Interviewer: The surface in question is a largely helical face of an antibiotic biosynthesis monooxygenase from Gammaproteobacteria, rich in greasy residues with a few charged and polar ones among them. A three-helix minibinder of 80 residues covers it. Both the complexes and the binding outcomes are computer predictions; nothing here is measured.
Target sequence: MITRIFEVEINPVLRTEFEHDFSNLALPATQATEGCLTVSIGKPTQWTPNTYLMISQWESVQSLINFAGENWGEAVIPDAMARYAAAYRVSHFENWPSDMAD
Starting binder: SEEERLRILREYRRLLEEYRRAYARYRREGGSRSPEAKRALRRVRERVRRFQREHREYTMAELAFLLLAAAAANPRALLN

Modelled complex:
């Protein structure tokens, strides 16, 4: 099981449009995807302004490849998108099973 | 080609809206305690998954909307 952390810093002038699309489109699209086990999103805070979070857990690396393509581990912003997002980051972790999990 | 891409992305948006509604019904009706809501959610989920397989280049990653925003050099794509 692989945890994917997705972070994106959004130009503040686009905040309202992005929040709508992230919660209403990106979240359900990820949740519905085959191999996605769990997913949640986070908003910026005063301590981490303008950065949005998606945390997802996946059955396998193949599930991630099917979801994000062969370059699934890279944070690449297409040139056409650069005005909307200042920074874009993904990272991946192997799950660490614990007796404390519910 | 541009028109076809916009049509596909609009269809994806509508399908995701259906998924959100089915999921909300499922949660509101007690999850597994409503077999009808559970079946409805499963059916829409399979439609989303099929759409993703058929249109992978437009539905990939957390931000399929990155493709929508790239299409938003045409603002009409964002207003639907």
């Amino acid at each position: 099981m692989i945890t994917r952390i997705f972070e994106v810093e959004i130009n503040p002038v686009l905040r309202t449009e992005f929040e709508h699309d992230f919660s209403n489109l990106a979240l359900p699209a990820t949740q519905a995807t085959e191999g996605c086990l769990t997913v949640s999103i986070g908003k910026p805070t005063q301590w981490t302004p303008n950065t949005y979070l998606m945390i997802s857990q996946w059955e396998s690396v193949q599930s991630l490849i099917n979801f994000a393509g062969e370059n699934w581990g890279e944070a690449v912003i297409p040139d056409a998108m650069a005005r909307y997002a200042a920074a874009y980051r993904v990272s991946h972790f192997e799950n660490w099973p614990s007796d404390m999990a519910d | 080609s541009e028109e076809e891409r916009l049509r596909i992305l609009r269809e994806y948006r509508r399908l995701l809206e259906e998924y959100r509604r089915a999921y909300a019904r499922y949660r509101r009706e007690g999850g597994s305690r409503s077999p009808e809501a559970k079946r409805a959610l499963r059916r829409v989920r399979e439609r989303v998954r099929r759409f993703q397989r058929e249109h992978r280049e437009y539905t990939m990653a957390e931000l399929a909307f990155l493709l929508l925003a790239a299409a938003a050099a045409n603002p009409r794509a964002l207003l639907n």
What holds the starting design in place?

Designer: In the model, each helix does a share. On helix 1, Leu16 touches the target's Leu25 and Ala29, while Tyr19 hydrogen-bonds to its Gln31. On helix 2, the side chains of Arg49 and Gln52 hydrogen-bond to the target's backbone at Ala32 and Ala29. On helix 3, Met60 lies against the target's Ala68 and Gly69, and Glu62 forms a salt bridge with its Arg4.

Interviewer: Step 1 pairs Arg13Met on helix 1 with Arg53His on helix 2. What happens?

Designer: Predicted binding is much weaker, so the starting design remains the running best. Arg13 rests on the target's Leu25, and Arg53 forms a salt bridge with its Glu34. The variant's placement is too uncertain to read new contacts. Histidine's weaker positive charge may suit Glu34 less well, but the two edits can't be separated.

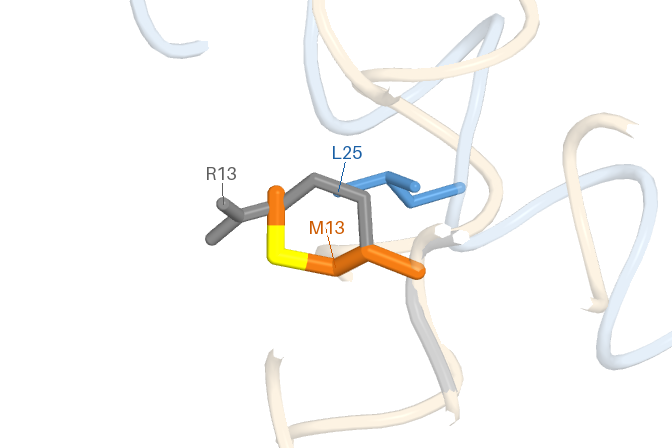
Arg13Met beside the target's Leu25, with the old side chain in gray, the new one in orange, the target residue in blue, and the variant laid onto the earlier pose. The close-ups each come from a single predicted structure, whose polar contacts are dashed; a bond that most other predictions lack is treated as absent in the text.

Interviewer: Step 2 takes the starting design again, with Arg49Ala on helix 2 and Leu66Arg on helix 3.

Designer: The pair is predicted to destabilize the complex badly, and neither edit is kept. Arg49 hydrogen-bonds to the backbone of the target's Ala32 and touches Glu34; Ala49 only grazes both. Leu66 sits on the target's Met81, whereas Arg66 forms a salt bridge with Asp21. The binder moves, and Arg45 gains hydrogen bonds to the target's backbone, but Leu16 loses Leu25. The new polar contacts evidently don't compensate, though the share of each edit is unknown.

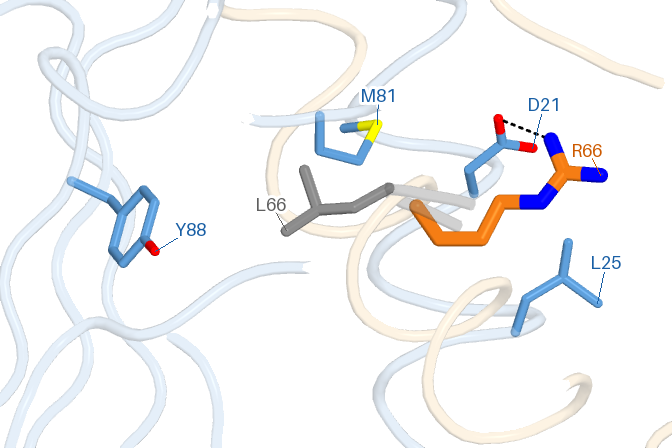
Leu66Arg, shown with the target's Asp21, Leu25, Met81 and Tyr88.

Interviewer: Step 3 is a single edit on helix 2, Gln52Val. Does a greasy side chain work there?

Designer: No, it is predicted to bind far more weakly, and the running best is unchanged. Gln52 hydrogen-bonds to the backbone of the target's Ala29 and to Thr33. Val52 can't replace those bonds and holds no lasting contact. As the binder shifts, Tyr19 also loses its hydrogen bond to the target's Gln31. The missing polar group is the likely cause.

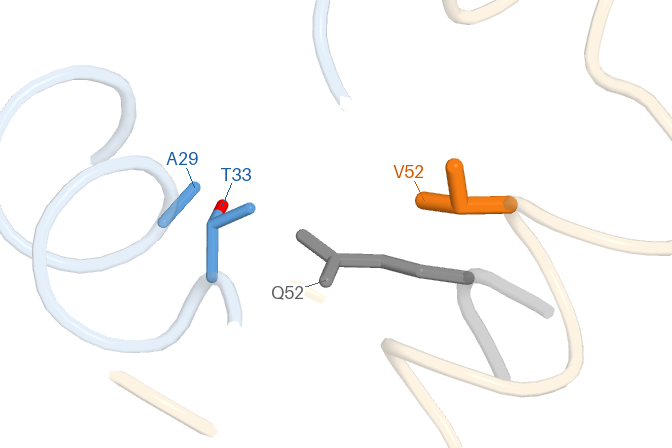
Gln52Val, shown with the target's Ala29 and Thr33.

Interviewer: And step 4, Leu16Phe on helix 1?

Designer: Predicted binding is much weaker, and the leucine stays. It touches the target's Leu25 and Ala29, but with phenylalanine the model finds no placement it can trust. The bulkier ring may not fit.

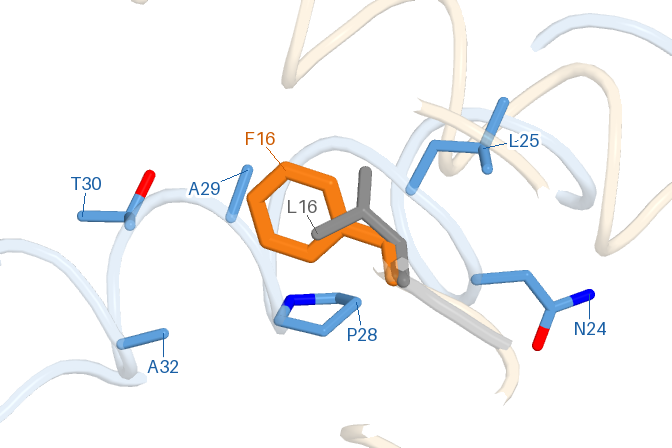
Leu16Phe laid onto the earlier pose, near the target's Leu25, Pro28 and Ala29.

Interviewer: Step 5 also adds an aromatic ring, through Ala61Tyr at the start of helix 3.

Designer: This one makes no real difference to predicted binding, and the running best stands. Ala61 shares a backbone hydrogen bond with the target's Phe67 and touches Ala68. Tyr61 keeps only the Ala68 contact, in a shifted pose. The contacts don't show why that loss costs nothing.

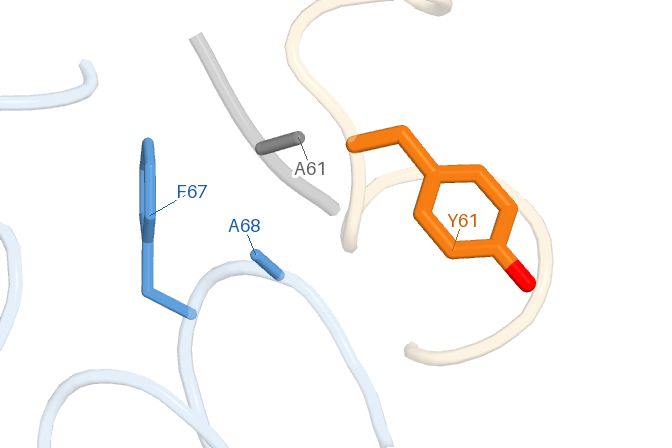
Ala61Tyr, shown with the target's Phe67 and Ala68.

Interviewer: In step 6, Leu16Phe returns, now together with Arg53His. How does that pair do?

Designer: It is predicted to bind far more weakly, and the running best holds. Once more the placement is unreliable, so what becomes of the contacts with the target's Leu25, Ala29 and Glu34 is unclear. Leu16Phe alone does about as badly, so this pair says little about Arg53His.

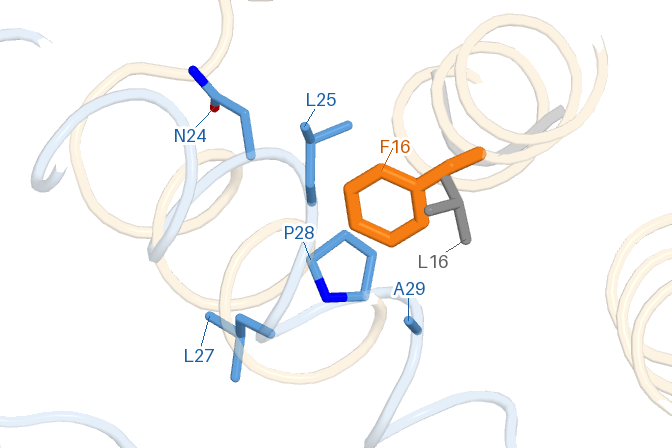
Leu16Phe from the paired variant, laid onto the earlier pose near the target's Leu25, Pro28 and Ala29.

Interviewer: Step 7 is Arg20Leu, one turn further along helix 1.

Designer: The edit is predicted to destabilize the complex severely, so arginine remains. Arg20 lies against the target's Asn24 and Pro28, and the shorter Leu20 hardly meets either. The binder shifts, and Tyr19 loses its hydrogen bond to the target's Gln31. Lost reach is a plausible reason.

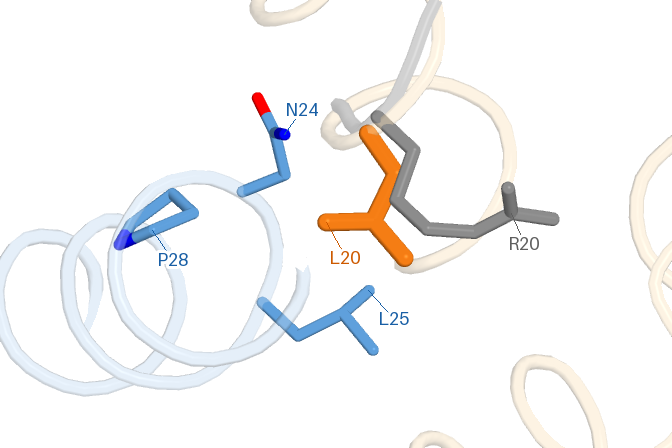
Arg20Leu, shown with the target's Asn24, Leu25 and Pro28.

Interviewer: Step 8 removes a charge on helix 3 with Glu62Gln. Does the salt bridge matter?

Designer: Apparently not much, since predicted binding is essentially unchanged, and the running best keeps its glutamate. Glu62 pairs with the target's Arg4 and touches Phe6, Met54 and Phe67. Gln62 gives all that up for a faint touch on Ala68, while Ala61 gains contact with Phe67 in the shifted pose. The salt bridge probably contributes little overall.

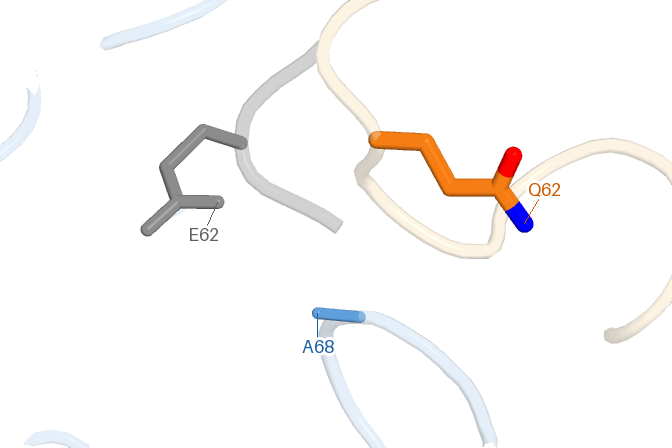
Glu62Gln, shown with the target's Ala68.

Interviewer: Step 9 revisits position 20 with Arg20Tyr. Is a large ring a fair substitute?

Designer: Not by this prediction: binding is weaker, though the drop is smaller than with leucine, and Arg20 stays. Tyr20 keeps the target's Asn24 but loses Pro28. Partly preserved contact may explain the milder loss.

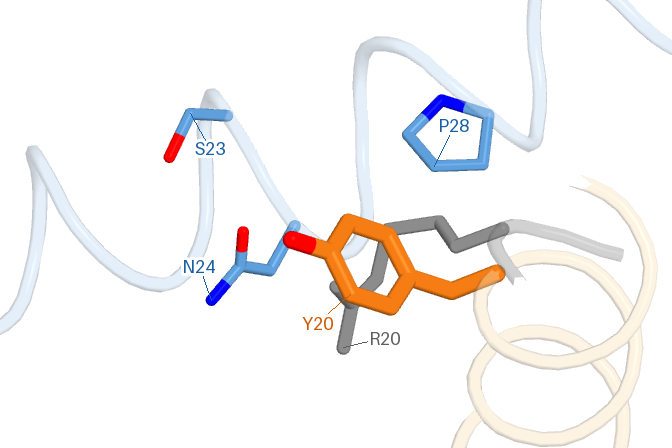
Arg20Tyr, shown with the target's Ser23, Asn24 and Pro28.

Interviewer: Step 10 joins Tyr19His on helix 1 to Ala70Asp on helix 3.

Designer: Predicted binding is much weaker, and both edits are dropped. Tyr19 touches the target's Pro28, Gln31 and Ala32 and hydrogen-bonds to Gln31; His19 keeps only Pro28 and Ala32. Ala70 has just a slight contact with Met81, and Asp70 has none that lasts. Gln52 also loses its bond to the backbone of Ala29. A charge near greasy Met81 may hurt too, but the pair hides which edit matters more.

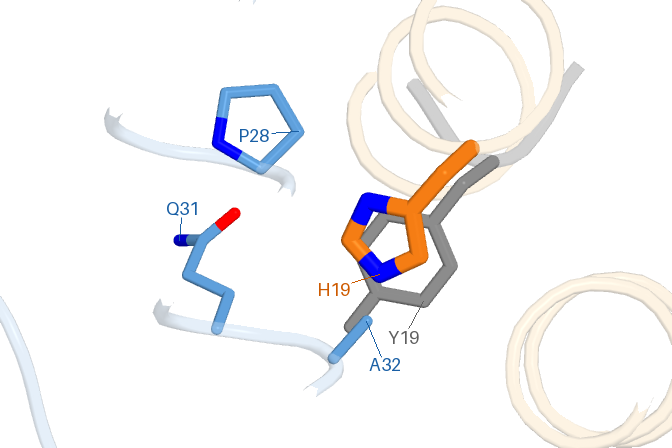
Tyr19His, shown with the target's Pro28, Gln31 and Ala32.

Interviewer: Step 11 is Gln52Leu, so position 52 gets a longer greasy side chain than valine.

Designer: It is predicted to bind far more weakly, as valine does, and glutamine stays. No dependable placement emerges, so the new contacts can't be read. Leucine, too, lacks the polar group that serves the target's Ala29 backbone and Thr33, which is the likeliest reason.

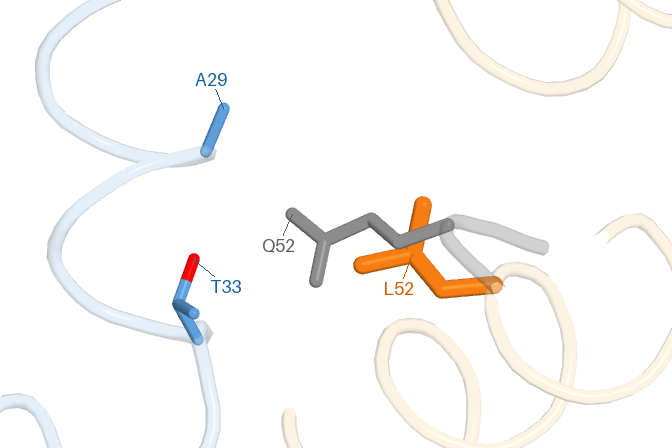
Gln52Leu, shown with the target's Ala29 and Thr33.

Interviewer: Step 12 changes two neighbors at the start of helix 3, Met60Trp and Glu62Thr.

Designer: Predicted binding stays about level, so neither is adopted. Trp60 covers the same target residues as Met60, Ala68 and Gly69. Thr62 gives up the salt bridge with Arg4 and touches Ala29 instead, in a shifted pose. The similar contacts at position 60 fit the flat result.

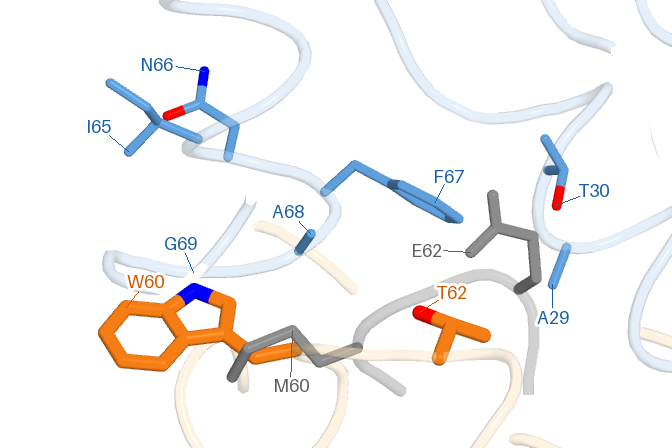
Met60Trp and Glu62Thr, shown with the target's Ala29, Phe67, Ala68 and Gly69.

Interviewer: Step 13 reverses the charge at position 62 with Glu62Arg.

Designer: Even that leaves predicted binding about where it was, and the running best is still the starting design. Arg62 leaves the target's Arg4 and settles on Val76. Phe65 gains Phe6 and Phe22, and Ala61 gains Phe67. Those greasy contacts may offset the lost salt bridge.

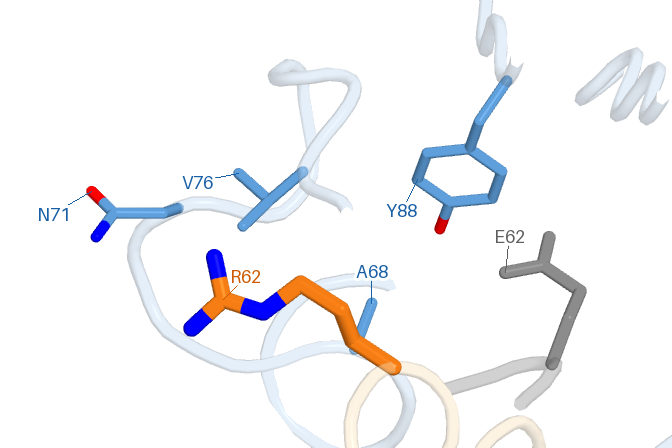
Glu62Arg, shown with the target's Ala68, Asn71, Val76 and Tyr88.

Interviewer: Step 14 edits the same two positions as step 12, now with Met60Pro and Glu62Leu.

Designer: The pair is predicted to bind far more tightly, and both edits are carried forward in a new running best. Pro60 touches the target's Phe67, and Leu62 rests on Pro78 in place of the salt bridge with Arg4. In the new pose Thr59 meets Ala68, Ala61 meets Phe67 and Phe65 meets Phe6, while Arg13 lets go of Leu25. A greasy leucine plausibly suits Pro78, but the two edits are never tested apart.

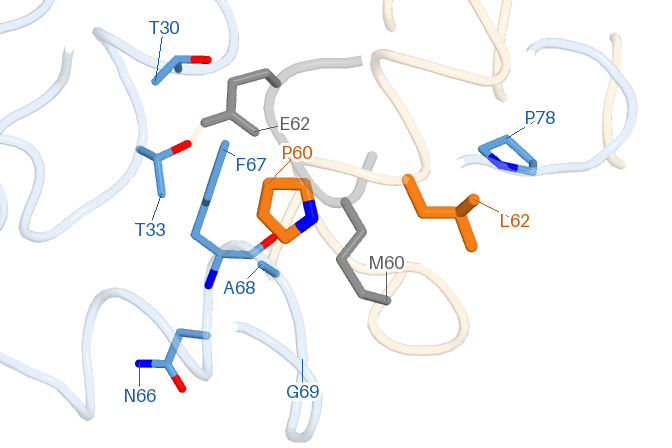
Met60Pro and Glu62Leu, shown with the target's Thr33, Phe67, Ala68 and Pro78.

Interviewer: With Pro60 and Leu62 in place, step 15 tries Ala72Leu farther along helix 3.

Designer: Predicted binding is stronger again, by a clear margin, and Leu72 joins the running best. Ala72 touches only the target's Tyr84; Leu72 reaches Glu17, Phe18, Met81 and Tyr84. Nearby, Phe65 gains Met81, Ala71 gains Asp21, and Leu68 trades Leu25 for Phe22. The larger greasy side chain probably fills space that alanine leaves open.

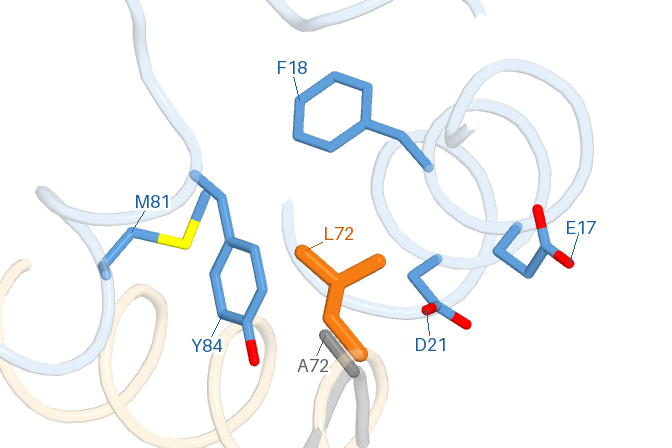
Ala72Leu, shown with the target's Glu17, Phe18, Met81 and Tyr84.

Interviewer: Step 16 starts from that improved design and makes one edit on helix 2, Arg49Ser.

Designer: There is no meaningful change in predicted binding, and the running best keeps Arg49. Ser49 loses the target's Glu34 but still hydrogen-bonds to the backbone of Ala32. Arg45 adds bonds to the backbone of Gln31, Thr33 and Cys36. Keeping the Ala32 bond may be what matters.

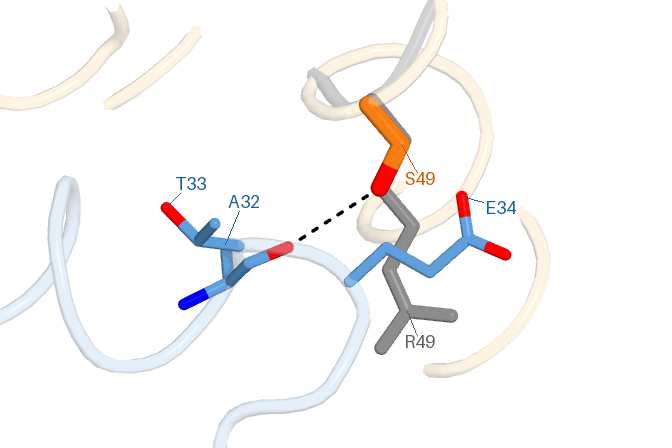
Arg49Ser, shown with the target's Ala32, Thr33 and Glu34.

Interviewer: Step 17 puts Arg49Phe together with Pro60Ala.

Designer: These two are predicted to destabilize the complex strongly, so Arg49 and Pro60 stay. Phe49 touches the target's Glu34 but can't make the side-chain hydrogen bond to Ala32's backbone. Ala60 has only faint contacts where Pro60 meets Thr33 and Phe67. Tyr12 loses Ala29, and both Thr59 and Ala61 lose Ala68. Either edit could be to blame.

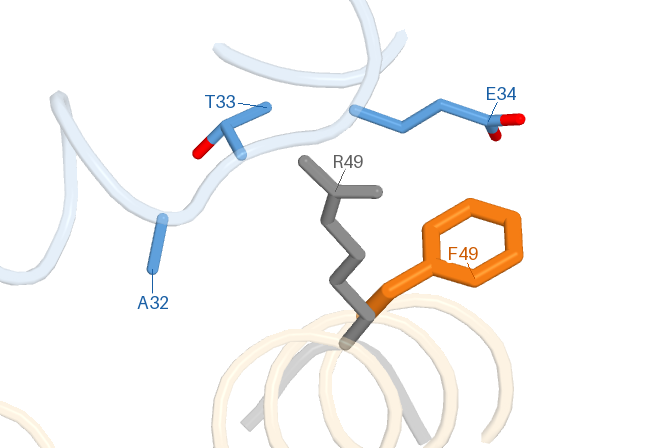
Arg49Phe, shown with the target's Ala32, Thr33 and Glu34.

Interviewer: Step 18 returns to helix 3 with Leu67Phe and Ala73Pro.

Designer: Predicted binding is much weaker, and the running best doesn't change. Phe67 still touches the target's Leu25, as Leu67 does. Ala73 only brushes Tyr84, and Pro73 keeps no lasting contact. Tyr12 loses Ala29 and Pro60 loses Thr33. Proline within a helix tends to disturb it, which may matter here, but the edits aren't separated.

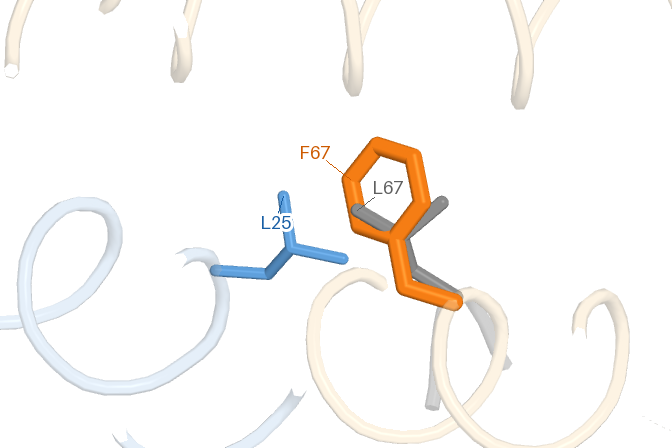
Leu67Phe, shown with the target's Leu25.

Interviewer: Which design is the overall best?

Designer: The one from step 15, which carries Met60Pro, Glu62Leu and Ala72Leu. It is predicted to bind far more tightly than the starting design.
Final binder: SEEERLRILREYRRLLEEYRRAYARYRREGGSRSPEAKRALRRVRERVRRFQREHREYTPALLAFLLLAAALANPRALLN

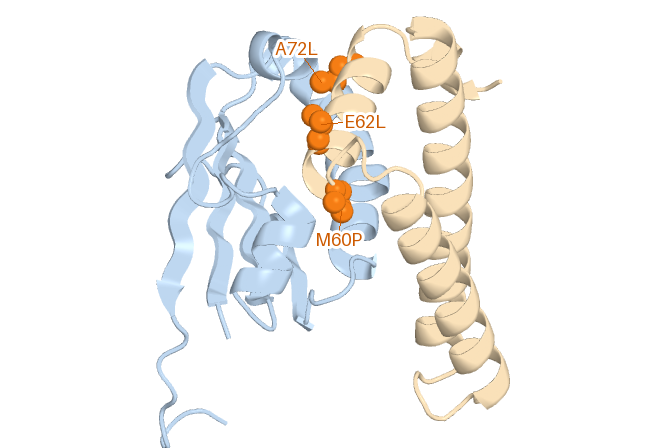
The whole final complex, with the target in pale blue, the binder in pale orange, and the side chains that differ from the start as orange spheres.

Interviewer: So what does this target want from a binder?

Designer: The predictions favor a greasy helix 3. Leucine at 72 is the clearest gain, reaching the target's Phe18, Met81 and Tyr84. Leucine at 62, against Pro78, does well alongside proline at 60, though their shares are unknown. Glutamate at 62 seems dispensable.

Helices 1 and 2 call for more exact side chains. Position 16 favors leucine over phenylalanine near the target's Leu25 and Ala29. Position 20 favors arginine beside Asn24 and Pro28; tyrosine is worse and leucine worse still. Position 52 needs a polar side chain such as glutamine for Ala29's backbone and Thr33, and both greasy replacements fail badly in the predictions. At 49, arginine or serine can hydrogen-bond to Ala32's backbone; alanine and phenylalanine do poorly, but only in pairs.

Tyr19 looks worth keeping for the target's Gln31, and proline at 73 looks risky, though both hints also come from paired edits. What to avoid, then, is greasy side chains where the target offers hydrogen bonds, and extra bulk at position 16.